Scientist: The target is a DUF2249 domain-containing protein from Pseudomonadota, possibly just one domain of it.

Target sequence: MDADIVIDARGLEPPEPMVRTMAALEQLGDAQKLLVLLPREPYPLYRALEINGFSWQTECRPDGTVEVLIRHQPQ

Starting minibinder, 73 residues: NNSPESIIKEKEMFEELGEIIAEAIKTLNAEKLIEKIRELYKKYPDAWEKNSDEVMLKFQLALFEIPKRKKAQ

This is the structural model for those sequences.
């Protein structure tokens, strides 16, 4: 996946995956992409992203890692 | 686990979560919100894990809301 910023949040205790993701989203430029690596699908994140002007795509690796690629929604 | 003790801890956790979020929105202090959420997890790890999606959604929405309100000041 083609990303400008990568966060590996696997193995982190709650709420650290979200804390790091939100900090990165605050700094994310309009043309940049953020990749977050997680141990399971983060359904609550998707709802918050949609409401707040982000889009995403999710892929699962064979080892069970969930890759979530996040970007600003187009105008 | 649906023991009376477990149910009481879940109610306590959600009451504290509501108070934490209300205070964070009132003060527009994201760092304090994060600190209090870390403490909440340590205090109620089982209740948190059982209700993870709801807790995380409320937390995430508060984190998004604070910058919006700061910008509007």
């Amino acid at each position: 996946m083609d990303a400008d910023i990568v966060i590996d949040a696997r193995g982190l205790e709650p709420p650290e995956p979200m804390v790091r993701t939100m900090a990165a989203l605050e700094q994310l430029g309009d043309a940049q992409k953020l990749l977050v690596l997680l141990p399971r699908e983060p359904y609550p994140l998707y709802r918050a992203l949609e409401i707040n002007g982000f889009s995403w795509q999710t892929e699962c690796r064979p080892d069970g890692t969930v890759e979530v690629l996040i970007r600003h929604q187009p105008q | 686990n649906n023991s009376p003790e477990s149910i009481i801890k879940e109610k306590e956790m959600f009451e504290e979560l509501g108070e934490i979020i209300a205070e964070a929105i009132k003060t527009l202090n994201a760092e304090k919100l994060i600190e209090k959420i870390r403490e909440l997890y340590k205090k109620y790890p089982d209740a948190w894990e059982k209700n993870s999606d709801e807790v995380m959604l409320k937390f995430q929405l508060a984190l998004f809301e604070i910058p919006k309100r700061k910008k509007a000041q």

What is the site like?

Colleague: A target loop carrying Glu13, Pro14 and Pro15 leads into a helix bearing Glu16, Met18, Val19 and Met22. Another helix contributes Pro44, Leu45, Arg47, Ala48, Ile51 and Asn52, and a strand adds Phe54. The binder meets this largely nonpolar surface with its second and third helices. All structures and binding effects here are predicted by computation, not measured in a laboratory.

Scientist: Each trial is compared with the running best, initially the starting design. What does D46E do?

Colleague: The binder's Asp46, in helix 3, has no steady contact with the target. The predicted effect is neutral, so the starting design stays. Glutamate makes no lasting contact either, and it keeps the same charge, which may be why little changes.

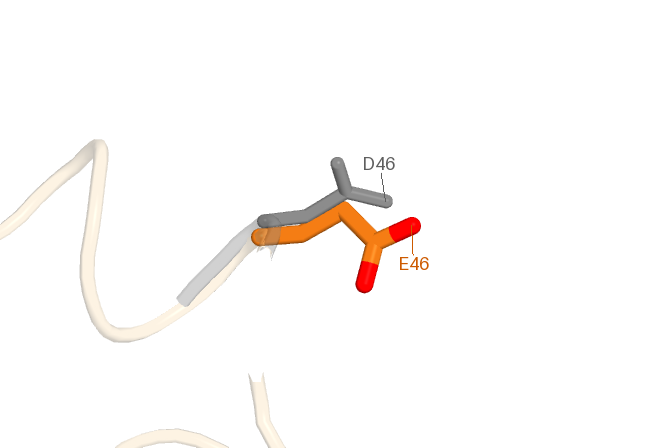
D46E, with no target residue near enough to draw; close-ups show the old side chain in gray, the new in orange and target residues in blue. In every panel, a dashed line is a polar contact in that particular model; a bond that most other predictions lack is treated as absent in the text.

Scientist: What about R38A?

Colleague: Arg38, in binder helix 2, rests against the target's Pro15 and forms a salt bridge with Glu16. The predicted effect is negative. Alanine only grazes Pro14 and Pro15, and the binder's Trp48, Leu57 and Gln60 lose contacts too. A methyl group probably cannot replace either arginine's reach or its charge.

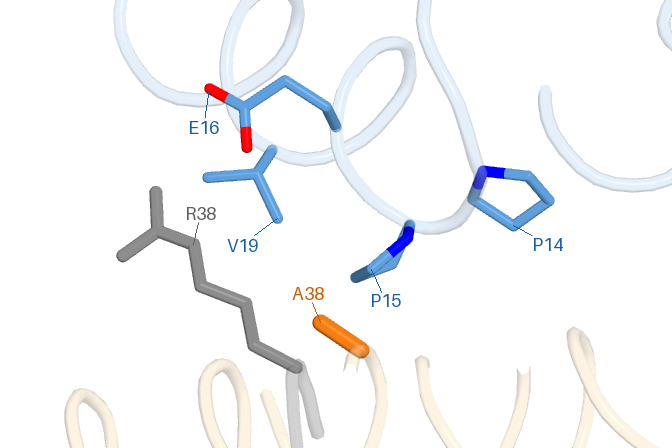
R38A beside target Pro14, Pro15, Glu16 and Val19.

Scientist: And I8K?

Colleague: Ile8 sits in binder helix 1, without consistent target contact. This swap has a positive predicted effect and enters the running best. Lys8 has no steady partner either, so the contacts do not explain the gain.

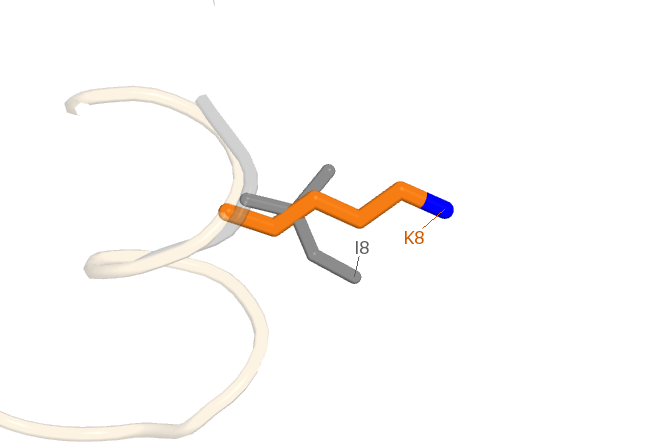
I8K, with no target residue close enough to show.

Scientist: How does W48F fare?

Colleague: The binder's Trp48, in helix 3, lies against the target's Pro14 and Pro15. Here the predicted effect is negative. Phenylalanine keeps Pro14 but loses Pro15, which binder Met56 picks up. Aromatic rings often pack well on proline, and in this design the broader tryptophan may cover the loop better.

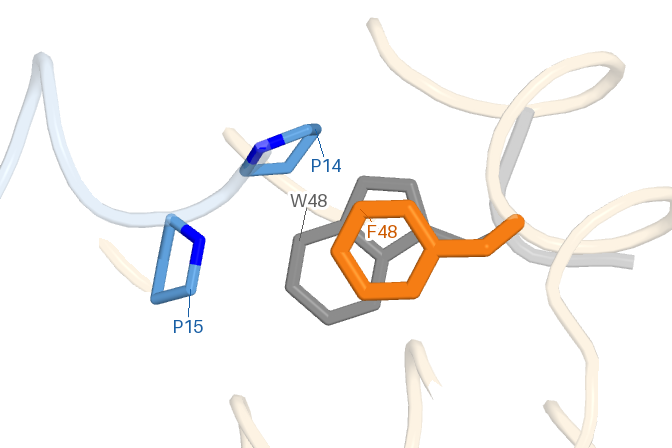
W48F next to target Pro14 and Pro15.

Scientist: What happens with F64Q?

Colleague: Phe64, in binder helix 3, nestles among the target's Met22, Ala48, Asn52 and Phe54. The predicted effect is neutral, and the swap is not kept. Glutamine touches Ile51 and hydrogen-bonds to Asn52. Among other shifts, binder Leu61 and Leu63 lose their packing, while binder Lys42 gains a salt bridge to target Glu13. New polar contacts may offset the lost nonpolar ones.

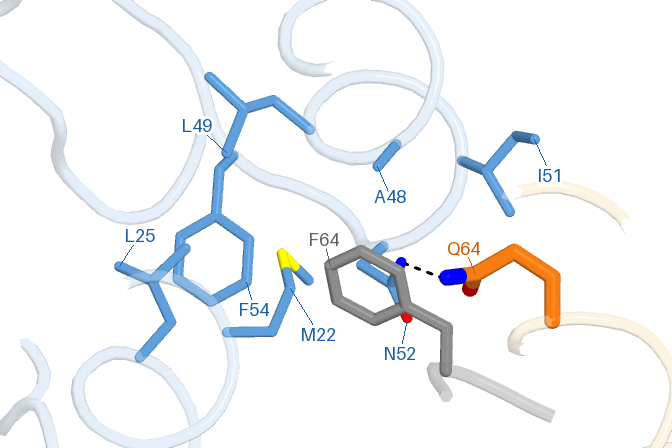
F64Q among target Met22, Ala48, Ile51, Asn52 and Phe54.

Scientist: And the charge reversal E49R?

Colleague: Glu49, in binder helix 3, just brushes the target's Pro14. Reversing its charge has a negative predicted effect. Arginine finds no steady partner, and binder Tyr41 loses contact with target Glu13. The cost may be indirect, but the contacts leave the cause unclear.

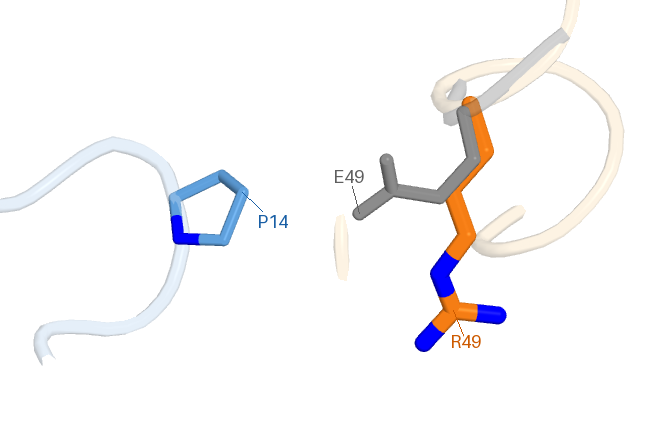
E49R near target Pro14.

Scientist: What does F64L give?

Colleague: It replaces the binder ring that meets the target's Met22, Ala48, Asn52 and Phe54. The predicted effect is strongly negative. Leucine retains only Ala48 and Asn52, and binder Leu61 comes off Ala48. Leucine plausibly gives up the ring's reach without the polar compensation available to glutamine.

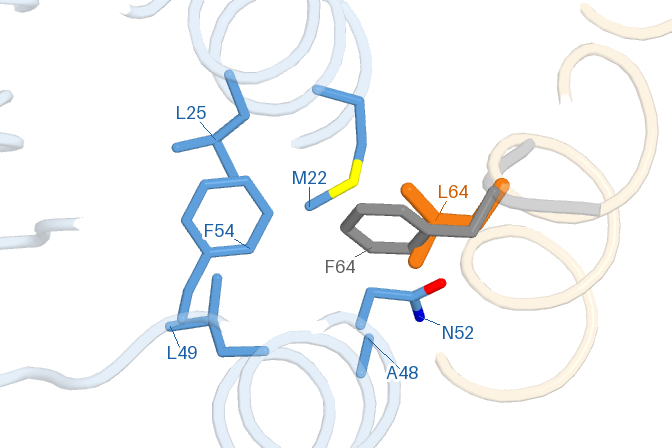
F64L with target Met22, Ala48, Asn52 and Phe54.

Scientist: And F64I?

Colleague: The same Phe64 contacts are at stake, from target Met22 across to Phe54. The predicted effect comes out negative. Isoleucine touches Ala48 and Ile51, while binder Leu61 leaves Ala48 and binder Lys68 loses its hydrogen bond to Asn52. In this design, being hydrophobic seems insufficient to stand in for the ring.

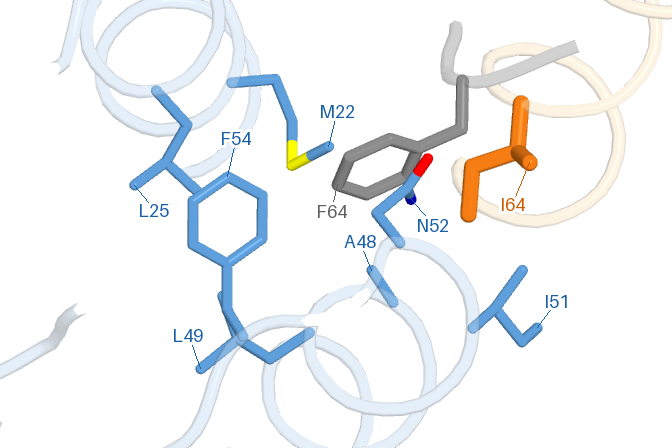
F64I amid target Met22, Ala48, Ile51, Asn52 and Phe54.

Scientist: What about L63W, next door?

Colleague: The binder's Leu63 leans on the target's Met22. This trial has a large negative predicted effect. Tryptophan keeps Met22 and adds packing and a hydrogen bond with target Glu26. However, binder Phe59 loses Pro15, Leu61 loses Ala48, and Lys68 loses Asn52. The bulky ring probably gains its local contacts by disturbing the wider fit.

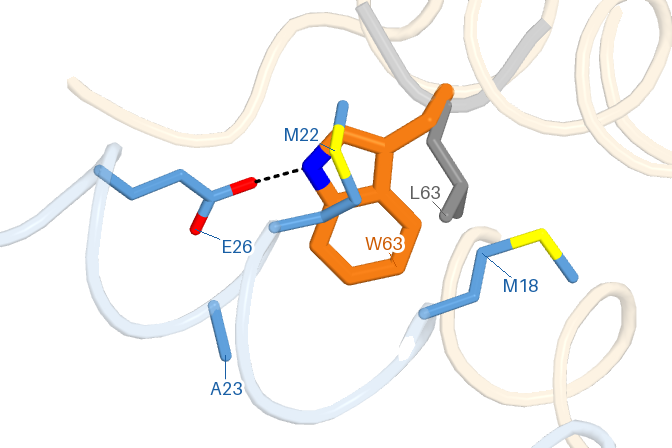
L63W alongside target Met18, Met22, Ala23 and Glu26.

Scientist: How about W48Y?

Colleague: Binder Trp48 spans the target's Pro14 and Pro15. With tyrosine, the predicted effect is negative. Like phenylalanine, it touches Pro14 alone, suggesting that an added hydroxyl does not restore what tryptophan provides in this design.

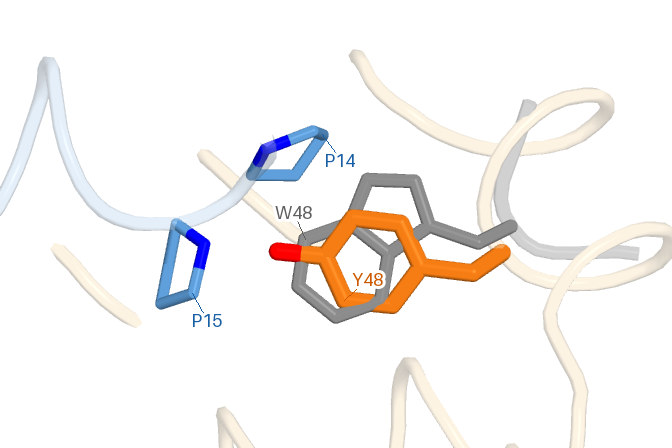
W48Y beside target Pro14 and Pro15.

Scientist: What comes of P67N?

Colleague: Pro67, late in binder helix 3, makes glancing contact with the target's Glu26. The swap's predicted effect is negative. Asparagine also just skims Glu26, while binder Lys68 loses its hydrogen bond to Asn52 and binder Tyr41 leaves Glu13. Proline restricts the backbone, so it may help position neighbouring Lys68.

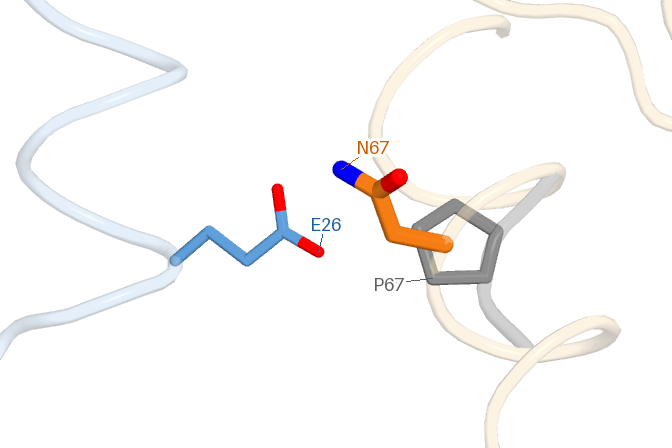
P67N near target Glu26.

Scientist: And F64D?

Colleague: This puts a charge where the binder's ring contacts target Met22, Ala48, Asn52 and Phe54. A negative effect is predicted. Aspartate touches only Ile51, and binder Leu61 and Leu63 lose their packing. Shorter than glutamine and costly to shield from water, it probably offers little in return.

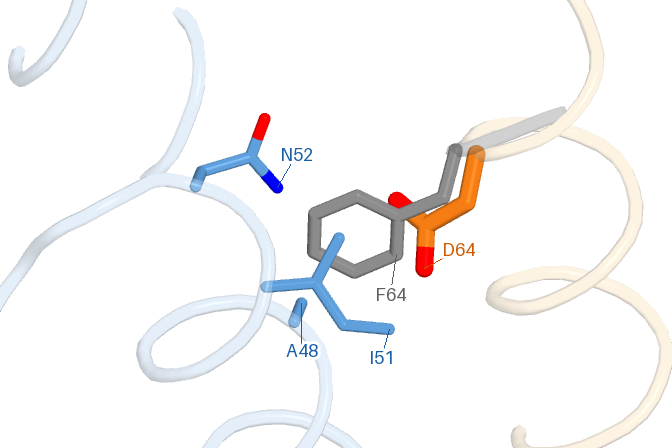
F64D with target Ala48, Ile51 and Asn52, the old binder laid onto the new pose.

Scientist: What does R38A do now that the binder carries Lys8?

Colleague: Arg38 still lies against target Pro15 and pairs with Glu16. This time the predicted effect is strongly negative. Alanine hardly reaches the prolines, and binder Gln60, Leu61 and Leu63 lose packing on Leu45, Ala48 and Met22, respectively. Both trials suggest that the arginine also helps keep helix 3 seated.

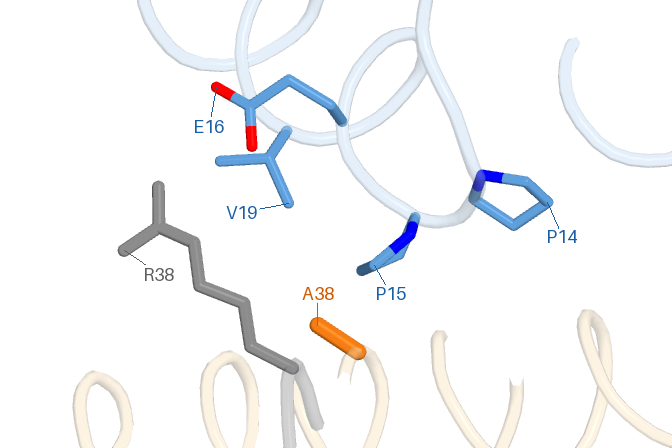
R38A facing target Pro14, Pro15, Glu16 and Val19.

Scientist: What about Q60L?

Colleague: In the running best, Gln60 of binder helix 3 touches the target's Met18 and Leu45 and hydrogen-bonds to the Leu45 backbone. The predicted effect is strongly positive, making I8K+Q60L the running best. Leucine gives up the hydrogen bond but fits among Met18, Met22, Leu45 and Ala48. These nonpolar neighbours likely suit it better than an amide, whose hydrogen bond may not repay the cost of leaving water.

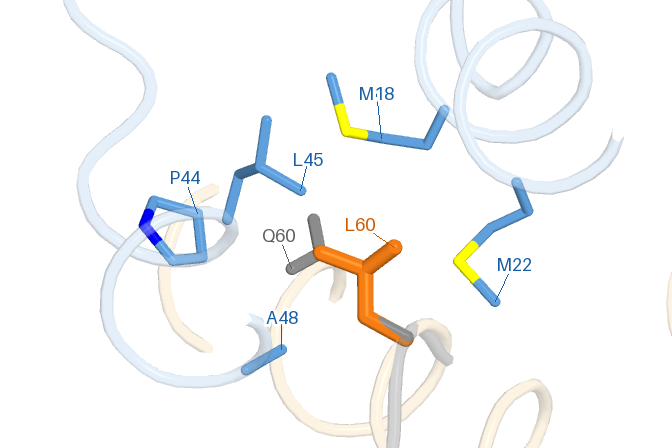
Q60L among target Met18, Met22, Pro44, Leu45 and Ala48.

Scientist: How does W48I do on that design?

Colleague: Binder Trp48 still covers target Pro14 and Pro15. The predicted effect is neutral, so tryptophan stays. Isoleucine makes no steady target contact, but binder Tyr41 gains Pro15 while letting go of Glu13. That shift may compensate, or Leu60 may make this position less important. The aromatic swaps came before Leu60, so these explanations cannot be separated.

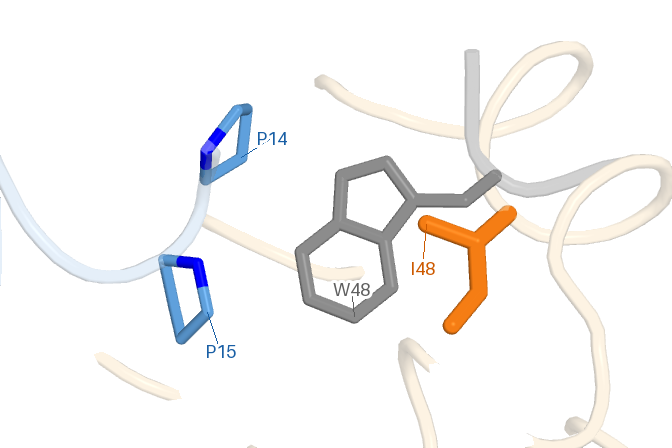
W48I next to target Pro14 and Pro15.

Scientist: And F64I with Leu60 present?

Colleague: Binder Phe64 again starts against target Met22, Ala48, Asn52 and Phe54. Essentially no change is predicted, and phenylalanine remains. Isoleucine holds Ala48 and Asn52. The binder's Leu60, Leu61 and Lys68 lose contacts, while its Ser52 gains a hydrogen bond to target Arg40. That bond, or Leu60 now covering Met22, may cushion a swap that was unfavorable earlier.

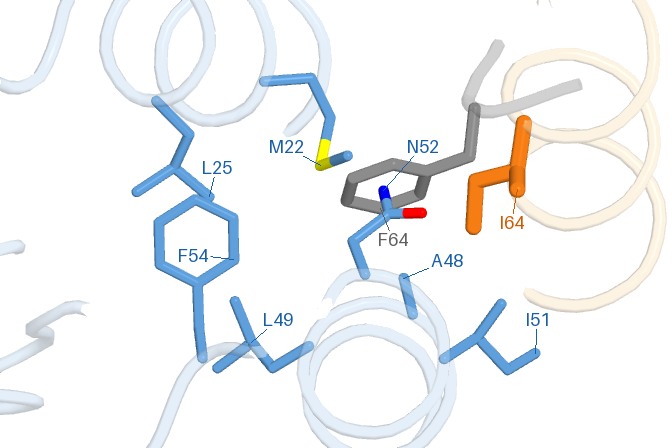
F64I with target Met22, Ala48, Ile51, Asn52 and Phe54.

Scientist: What does I34G do?

Colleague: Ile34, in binder helix 2, sits against the target's Val19. The predicted effect is negative, and large. Glycine scarcely reaches Val19, although binder Phe59 gains contact with target Met18. Removing the side chain probably costs nonpolar packing, and glycine's flexibility may also weaken the helix.

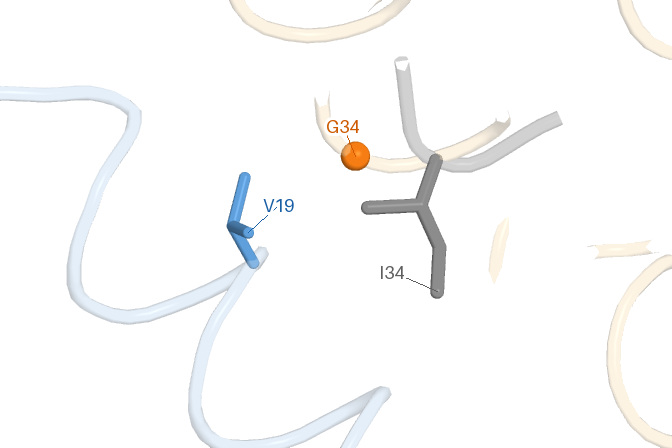
I34G beside target Val19, the old binder laid onto the new pose.

Scientist: Which design is best overall?

Colleague: I8K+Q60L, which is predicted to be far better than the start and has a confidently modelled interface.

Final sequence: NNSPESIKKEKEMFEELGEIIAEAIKTLNAEKLIEKIRELYKKYPDAWEKNSDEVMLKFLLALFEIPKRKKAQ

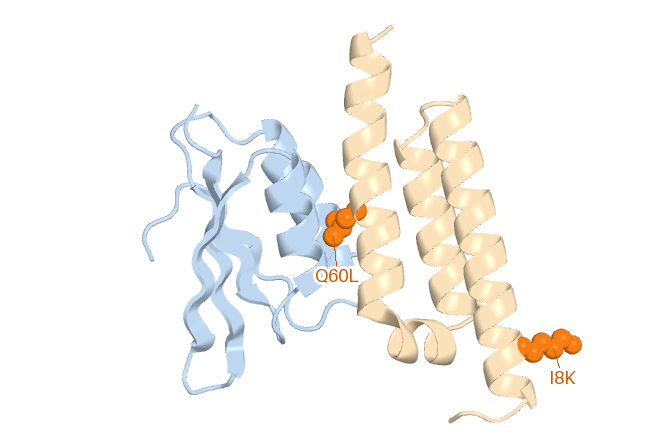
The whole final complex, with the target pale blue, the binder pale orange and the I8K+Q60L side chains as orange spheres.

Scientist: So what does this target want from a binder?

Colleague: The predictions favor a nonpolar centre, with binder Leu60 against the target's Met18, Met22, Leu45 and Ala48. On binder helix 2, they favor hydrophobic Ile34 against Val19 and long, positive Arg38 paired with Glu16. On helix 3, they favor moderately sized Leu63 against Met22, along with Glu49 and Pro67. Lys8 is preferred for reasons the interface does not reveal.

The binder's Trp48 suits the target's prolines, and its Phe64 suits the patch around Phe54, though neither looks indispensable. Glutamine is tolerated at 64 in the Gln60 design, and isoleucine at either position with Leu60 present.

The swaps to avoid, by these predictions, are those that strip the side chain at 34 or 38, put tryptophan's bulk at 63, reverse the charge at 49 or place asparagine at 67. At least alongside Gln60, the same goes for smaller aromatics at 48 and for leucine, isoleucine or aspartate at 64.